Sequence changes in a minibinder against a cyanobacterial MPN domain-containing protein

The target is an MPN domain-containing protein from Cyanophyceae, or possibly one domain of it: MIQLSPQHLQTICTHAETTYPDECCGIIVGYLTSEGKTVVEIMPTENAWNAETAADFPGEKTSLSKRRRYAIAPLVMLQAQKEARDRKLDIIGIYHSHTDHPAIPSEFDRQCAWQEYSYIIVSVHSGKAGDMRSWILDDNHQFQQELIENKI

The starting design is a minibinder of 79 residues: RYRTYMFALSLGFSEGMARELTDRIFELIDKKAGGRPIKINSLIDVIEQFLDEQGSKFESESQINRFVRHLLIEMAKSQ

Co-folded model of the target and the binder:
Amino acid sequence: MIQLSPQHLQTICTHAETTYPDECCGIIVGYLTSEGKTVVEIMPTENAWNAETAADFPGEKTSLSKRRRYAIAPLVMLQAQKEARDRKLDIIGIYHSHTDHPAIPSEFDRQCAWQEYSYIIVSVHSGKAGDMRSWILDDNHQFQQELIENKI
Amino acid sequence: RYRTYMFALSLGFSEGMARELTDRIFELIDKKAGGRPIKINSLIDVIEQFLDEQGSKFESESQINRFVRHLLIEMAKSQ
Repeated sequence: MIQLSPQHLQTICTHAETTYPDECCGIIVGYLTSEGKTVVEIMPTENAWNAETAADFPGEKTSLSKRRRYAIAPLVMLQAQKEARDRKLDIIGIYHSHTDHPAIPSEFDRQCAWQEYSYIIVSVHSGKAGDMRSWILDDNHQFQQELIENKI
Repeated sequence: RYRTYMFALSLGFSEGMARELTDRIFELIDKKAGGRPIKINSLIDVIEQFLDEQGSKFESESQINRFVRHLLIEMAKSQ
């Protein structure tokens, strides 16, 4: 289970809608509880996907654009974790949007994923955010849907 | 291990920096003798703290991004 506020949900949806038709992405900062994860901050990031980034993934030979792929710059991840650590928090997940596609992870998403993180995907159809789901890897490196709990 | 070291050198890291960073990363990997996957936040912390200790010794953010992305991809393959 991952717990977000309405303000956190709105930040994700607004970022996804304003970035359409490109995929948006961002970092989720918070902490672990006995029941799961609690979000403290949503950090929107630039989608840094480009041809150079694609070349770093040898199994990815198609020339996909930001409409179908996202990347967060590693330096952005490093800085986010430094800032989270200073606040006694952690990066607990990543979010991104699927433009005109369901909020279901692709095989590429699974291959790039880390078991520690939650992966929130928001579907944006014709510029309007809709379905939002959270995903976490199981012990077999397969995504399982994670409950999103909305609390204030 | 050796591939990580050589890749750092090819991106312009000094021999000493490449060796020390590689040693810290593989020390973290060696602690997983119990079979648990390496935690990404632990890897990020090791890399961030190392880079912070080095200050502004790198020529570009592109150099750092390429090194870290390569490392994350390689570590994901070894899970």

The site on the target centres on a helix bearing nonpolar Pro74, Leu75, Met77 and Leu78, followed by polar Gln81, Lys82 and Arg85. Target residues Trp114, Glu116 and Tyr117 form one flank, and Glu52, Thr53, Asp56 and Phe57 the other. The binder meets this surface mainly with its third and fourth helices.

All structures and binding effects here are computed, and should be read as plausible estimates rather than measurements. Each mutant is compared with its parent, the best design at that point.

The Asn65Ala mutant is predicted to bind far more weakly than the starting design. In the parent, binder Asn65 on helix 4 rests against target Pro74 and Leu75 and forms a hydrogen bond with the Leu75 backbone. An alanine side chain cannot make that bond and fills less space. The mutant has no reliable placement on the target, which suggests that the asparagine helps anchor helix 4.

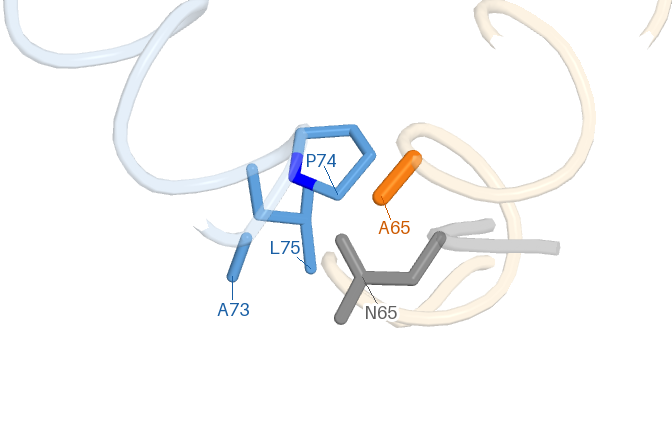
Asn65Ala is overlaid on the parent's pose near target Ala73, Pro74 and Leu75, with the old side chain gray, the new one orange and target residues blue. Only one of the repeated predictions is pictured each time, with dashes for its possible hydrogen bonds; a bond that most other predictions lack is treated as absent in the text.

For Ile40Trp/Arg69Ser, predicted affinity is lower. Binder Ile40 on helix 3 touches target Trp114, Glu116 and Tyr117, with a backbone hydrogen bond to Glu116. Tryptophan gives up Glu116, reaches target Met77 and hydrogen-bonds to Tyr117, while neighbouring binder Asn41 loses its bonds to target Ile91 and Tyr117. On helix 4, serine only grazes target Pro74, whereas Arg69 lies against Thr53, Phe57 and Pro74 and forms a salt bridge with Asp56. Either change could account for the loss.

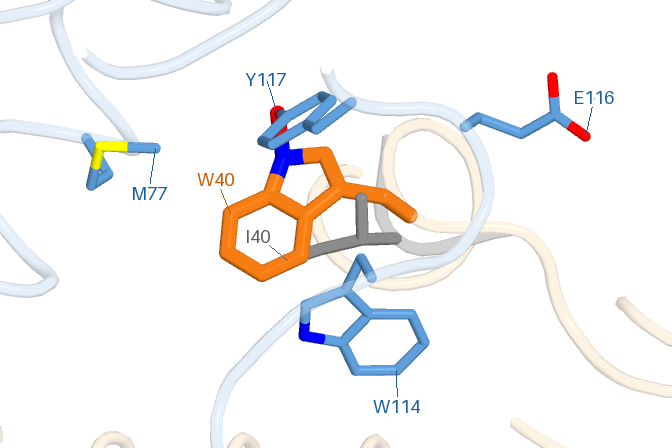
Ile40Trp is shown with target Met77, Trp114, Glu116 and Tyr117.

Ser62Gln ranks better and becomes the parent. The serine, on helix 4, hardly reaches target Glu52, but the longer glutamine forms a hydrogen bond with it. Elsewhere, binder Leu43 meets target Trp114, binder Arg66 pairs with target Asp56, and binder Arg69 bonds to the backbone of target Ile72. Helix 3 meanwhile loses polar links to target Gln81 and Lys82. With so much shifting, the gain cannot be assigned to the Glu52 bond alone.

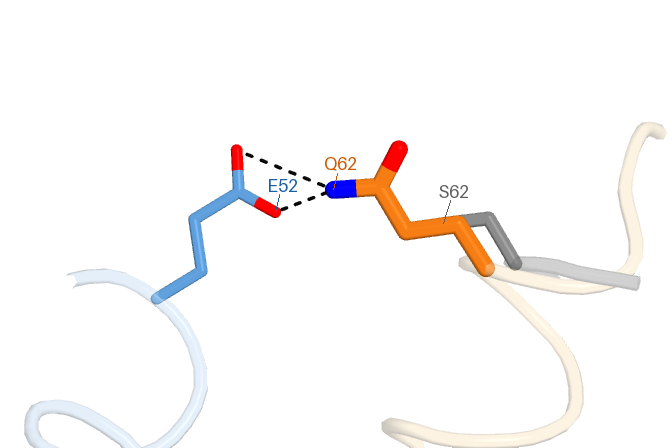
Ser62Gln is shown beside target Glu52.

The predicted effect of Ile40Phe is negative. Like tryptophan, phenylalanine keeps target Trp114 and Tyr117, adds Met77 and loses Glu116. Binder Arg69 also trades its bond to target Ile72 for a salt bridge with target Asp56. Because this change is made alone, it suggests that an aromatic ring fits here less well than isoleucine, despite the aromatic neighbours.

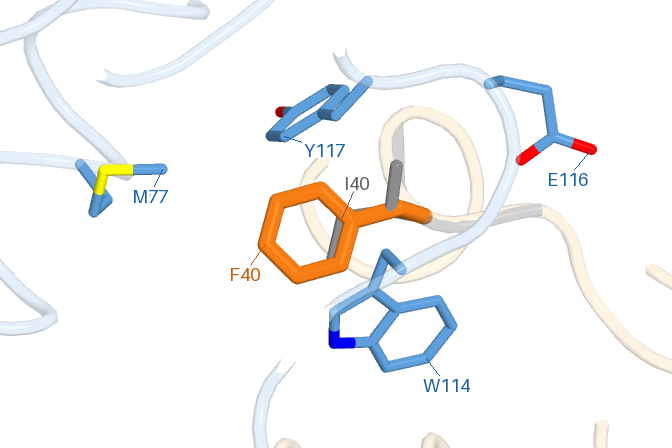
Ile40Phe appears among target Met77, Trp114, Glu116 and Tyr117.

Asp45Ala is predicted to be helpful and is carried forward. Binder Asp45 on helix 3 forms a salt bridge with target Arg85, while alanine makes no lasting contact, so the contacts do not explain the gain. One possibility is that alanine, which favors helices much more than aspartate does, steadies helix 3 by more than the ion pair is worth.

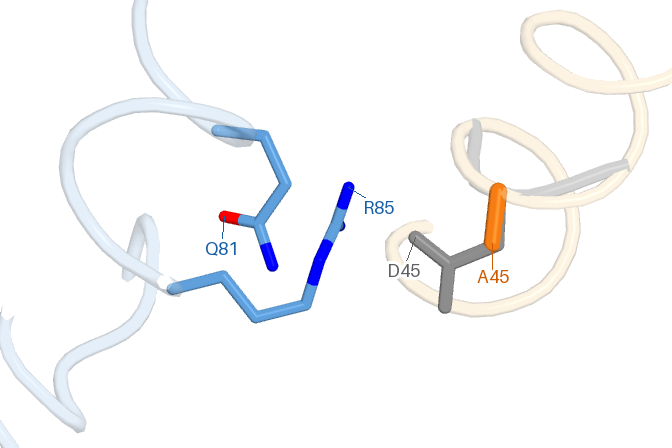
Asp45Ala is drawn with target Gln81 and Arg85.

Ile73Val leaves predicted affinity about the same, and the parent is retained. Binder Ile73 on helix 4 touches target Phe57 and Pro58, and the shorter valine keeps only Phe57. Binder Gln79 also loses a hydrogen bond to the backbone of target Gln115. Neither lost contact appears to contribute much.

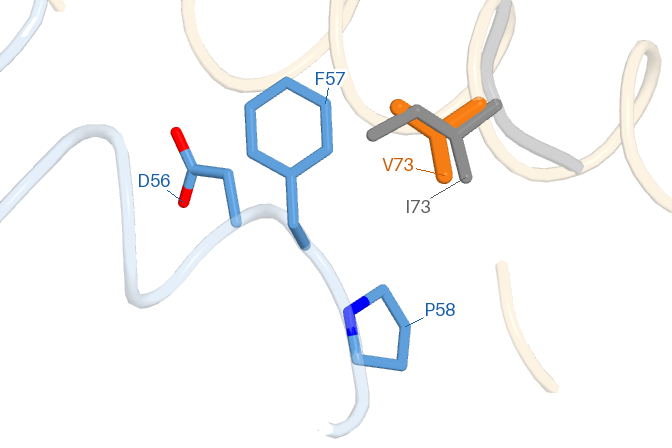
Ile73Val is shown near target Asp56, Phe57 and Pro58.

Leu72Ile ranks level with the parent and is not adopted. On helix 4, the leucine only brushes target Pro74 and Trp114, whereas isoleucine sits more firmly against Trp114. Binder Gln79, however, loses its bonds to the backbone of target Ala113 and Gln115. These effects may cancel, or each may be small.

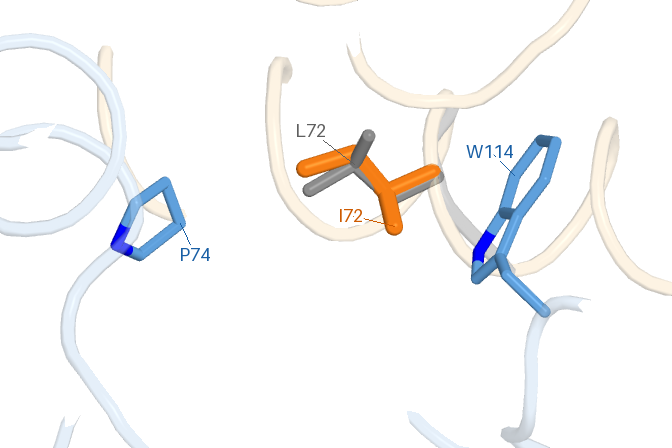
Leu72Ile is drawn with target Pro74 and Trp114.

Leu43Pro is predicted to be very harmful. Binder Leu43 lies against target Trp114, and with proline no dependable complex emerges. Proline lacks the backbone NH needed for helical hydrogen bonding, so it probably distorts helix 3 in addition to removing the leucine's contact.

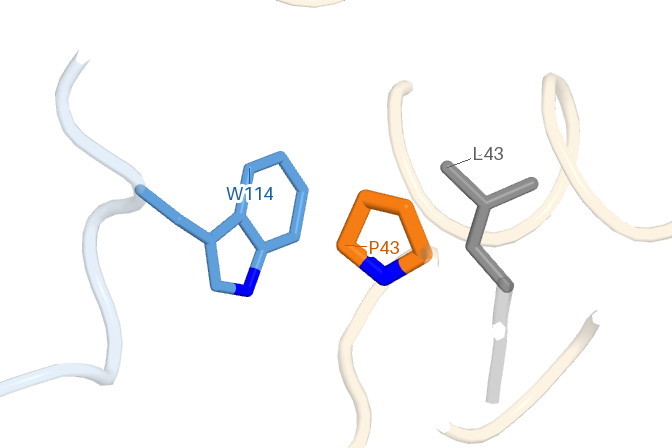
Leu43Pro appears beside target Trp114.

Gln62Glu is predicted to be harmless, though no improvement, and glutamine stays. The hydrogen bond to target Glu52 gives way to a close approach of two negative charges. That this carries no evident cost suggests a solvent-exposed position where the bond itself matters little.

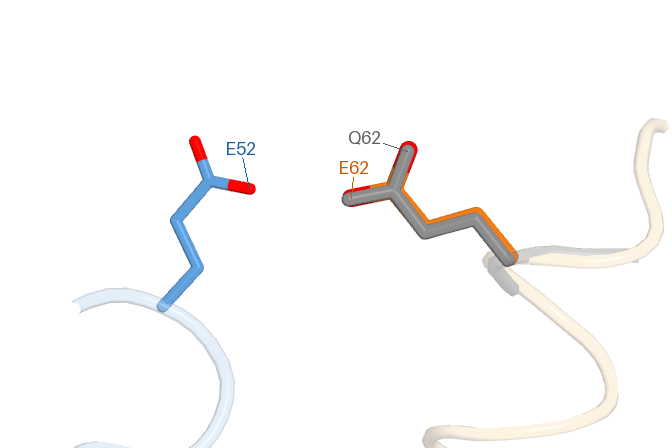
Gln62Glu is shown next to target Glu52.

With Val68Ile, the predicted effect is neutral and the parent stands. Both side chains touch target Pro74 from helix 4. The extra carbon seems to be accommodated, but it finds no new partner.

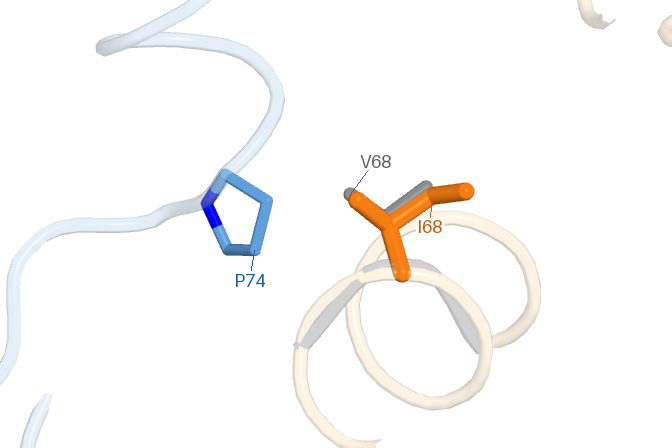
Val68Ile is drawn with target Pro74.

Asn65Ile/Arg69Val ranks far worse. In the parent, binder Asn65 and Arg69 hydrogen-bond to the target backbone at Leu75 and Ile72, respectively, and Arg69 also lies along target Thr53, Phe57 and Pro74. The nonpolar replacements can make neither side-chain bond, and the mutant cannot be placed with confidence. The result agrees with Asn65Ala, although the two changes cannot be separated here.

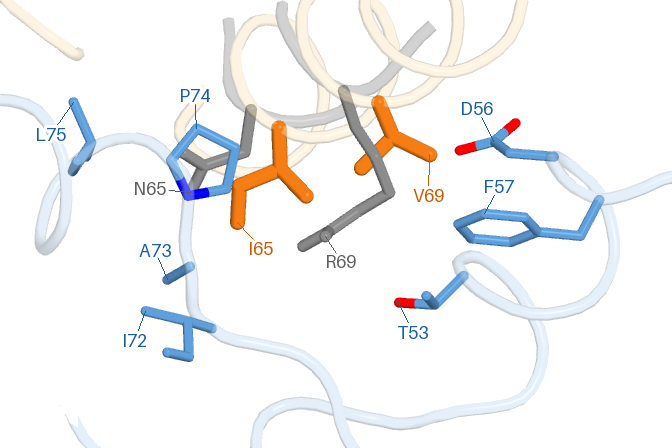
Asn65Ile/Arg69Val is shown with target Thr53, Asp56, Phe57 and Ile72 through Leu75.

The Ile44Leu/Met75Gln mutant is predicted to bind more tightly and becomes the parent. On helix 3, Leu44 keeps the isoleucine's contacts with target Leu78 and Gln81 and adds Met77. On helix 4, Gln75 rests against target Trp114, as methionine does. Fuller nonpolar packing at position 44 is a plausible cause, but neither change is tested alone, so the credit belongs to the pair.

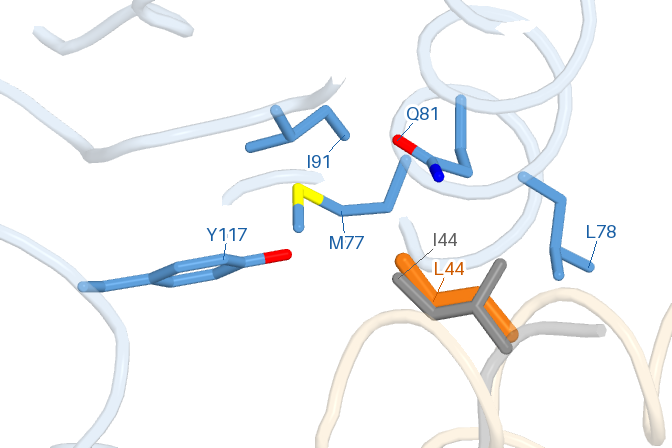
Ile44Leu appears among target Met77, Leu78, Gln81, Ile91 and Tyr117.

Predicted affinity is far lower for Ile40Glu. The parent's isoleucine sits among target Trp114, Glu116 and Tyr117, while the mutant has no well-defined binding mode. Glutamate would bring a negative charge against the aromatic rings and near another carboxylate, so loss of hydration and charge repulsion are both likely penalties.

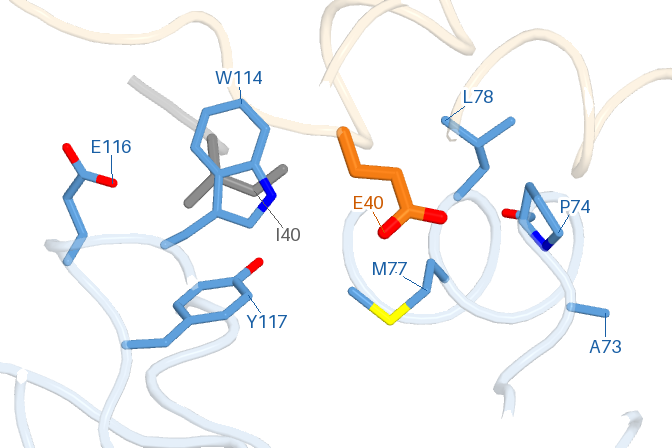
Ile40Glu is overlaid on the parent's pose, with target residues including Met77, Trp114, Glu116 and Tyr117.

Ile40Leu ranks far worse than the parent. Leucine still touches target Trp114 and Tyr117 but not Glu116. Nearby, binder Asn41 loses contact with target Gln81, and binder Leu43 with target Trp114. New contacts elsewhere, including a salt bridge from binder Asp52 to target Lys82, do not compensate. Since leucine matches isoleucine in size and nonpolar character, the position appears to depend on shape, perhaps on isoleucine's branch close to the backbone.

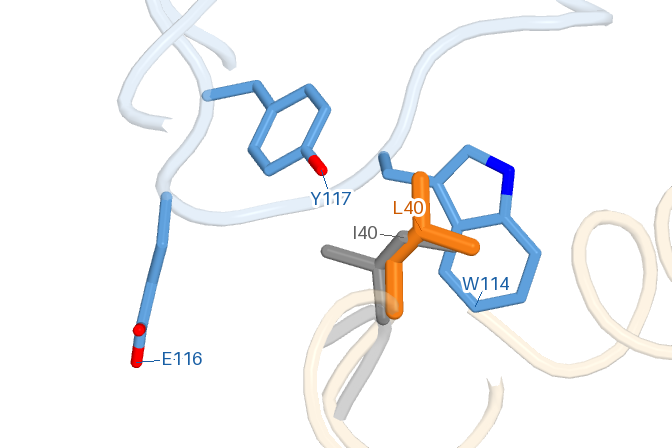
Ile40Leu is drawn with target Trp114, Glu116 and Tyr117.

Gln62Met has essentially no predicted effect and is not kept. Methionine leans against target Glu52 in place of the hydrogen bond. Glutamate and methionine thus both match glutamine, which outranks serine. The advantage may lie in what the three share, a longer side chain and a stronger preference for helices.

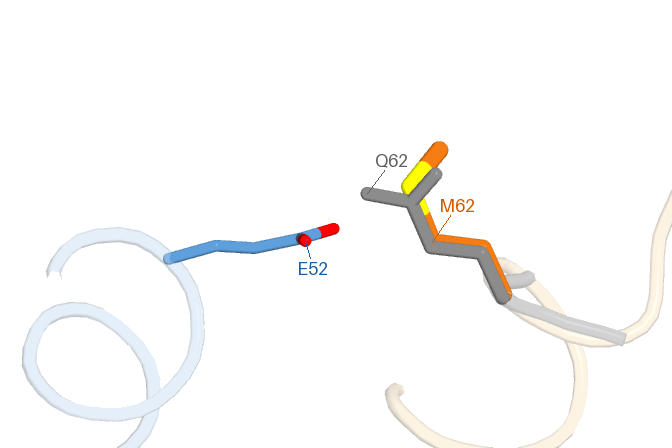
Gln62Met appears beside target Glu52.

Leu72Phe is predicted to bind about as tightly as the parent, which is retained. In this background both residues touch target Pro74, and the mutant adds contacts from binder Gln62 and Arg66 to target Glu52 without evident benefit. Together with Leu72Ile, this suggests that position 72 accepts nonpolar side chains of varied shape.

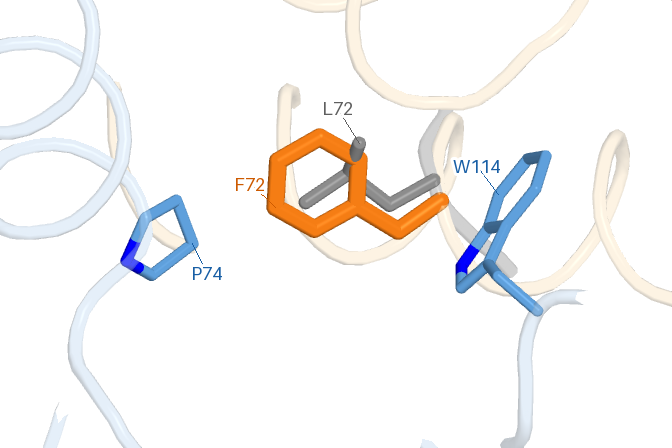
Leu72Phe is shown with target Pro74 and Trp114.

The best design carries Ile44Leu/Asp45Ala/Ser62Gln/Met75Gln, ranks far better than the start and has a confidently predicted interface. Its sequence is: RYRTYMFALSLGFSEGMARELTDRIFELIDKKAGGRPIKINSLLAVIEQFLDEQGSKFESEQQINRFVRHLLIEQAKSQ

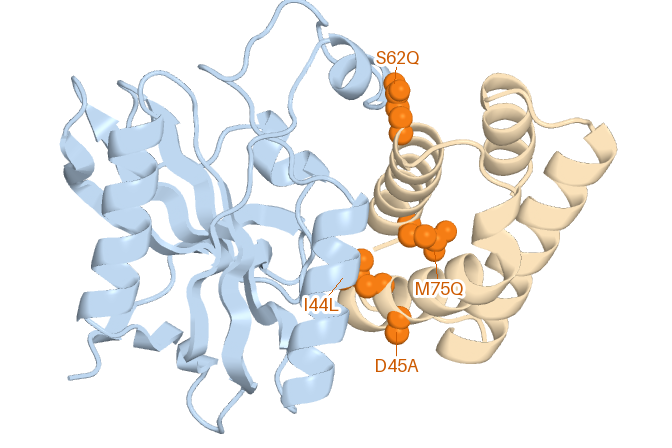
The final complex is shown with the target pale blue, the binder pale orange and the side chains that differ from the start as orange spheres.

The predictions favor a binder that covers the target's nonpolar patch from Pro74 to Leu78, along with Trp114 and Tyr117, and secures that packing with hydrogen bonds to the target backbone. On binder helix 3, this means isoleucine at 40 and leucine at 43 against target Trp114, with binder Asn41, itself untested, bonding to target Ile91 and Tyr117. Leucine at 44 is favored in combination with glutamine at 75, and alanine is preferred to aspartate at 45. On helix 4, the predictions favor asparagine at 65, bonded to the backbone of target Leu75, and a longer side chain than serine at 62. Binder Arg69 is best retained, although it is only ever replaced alongside another change.

Binder positions 68, 72 and 73 tolerate the nonpolar substitutions tried but gain nothing from them. The changes predicted to be worth avoiding are aromatic or acidic residues, or even leucine, at 40, proline at 43 within helix 3, and loss of the asparagine at 65.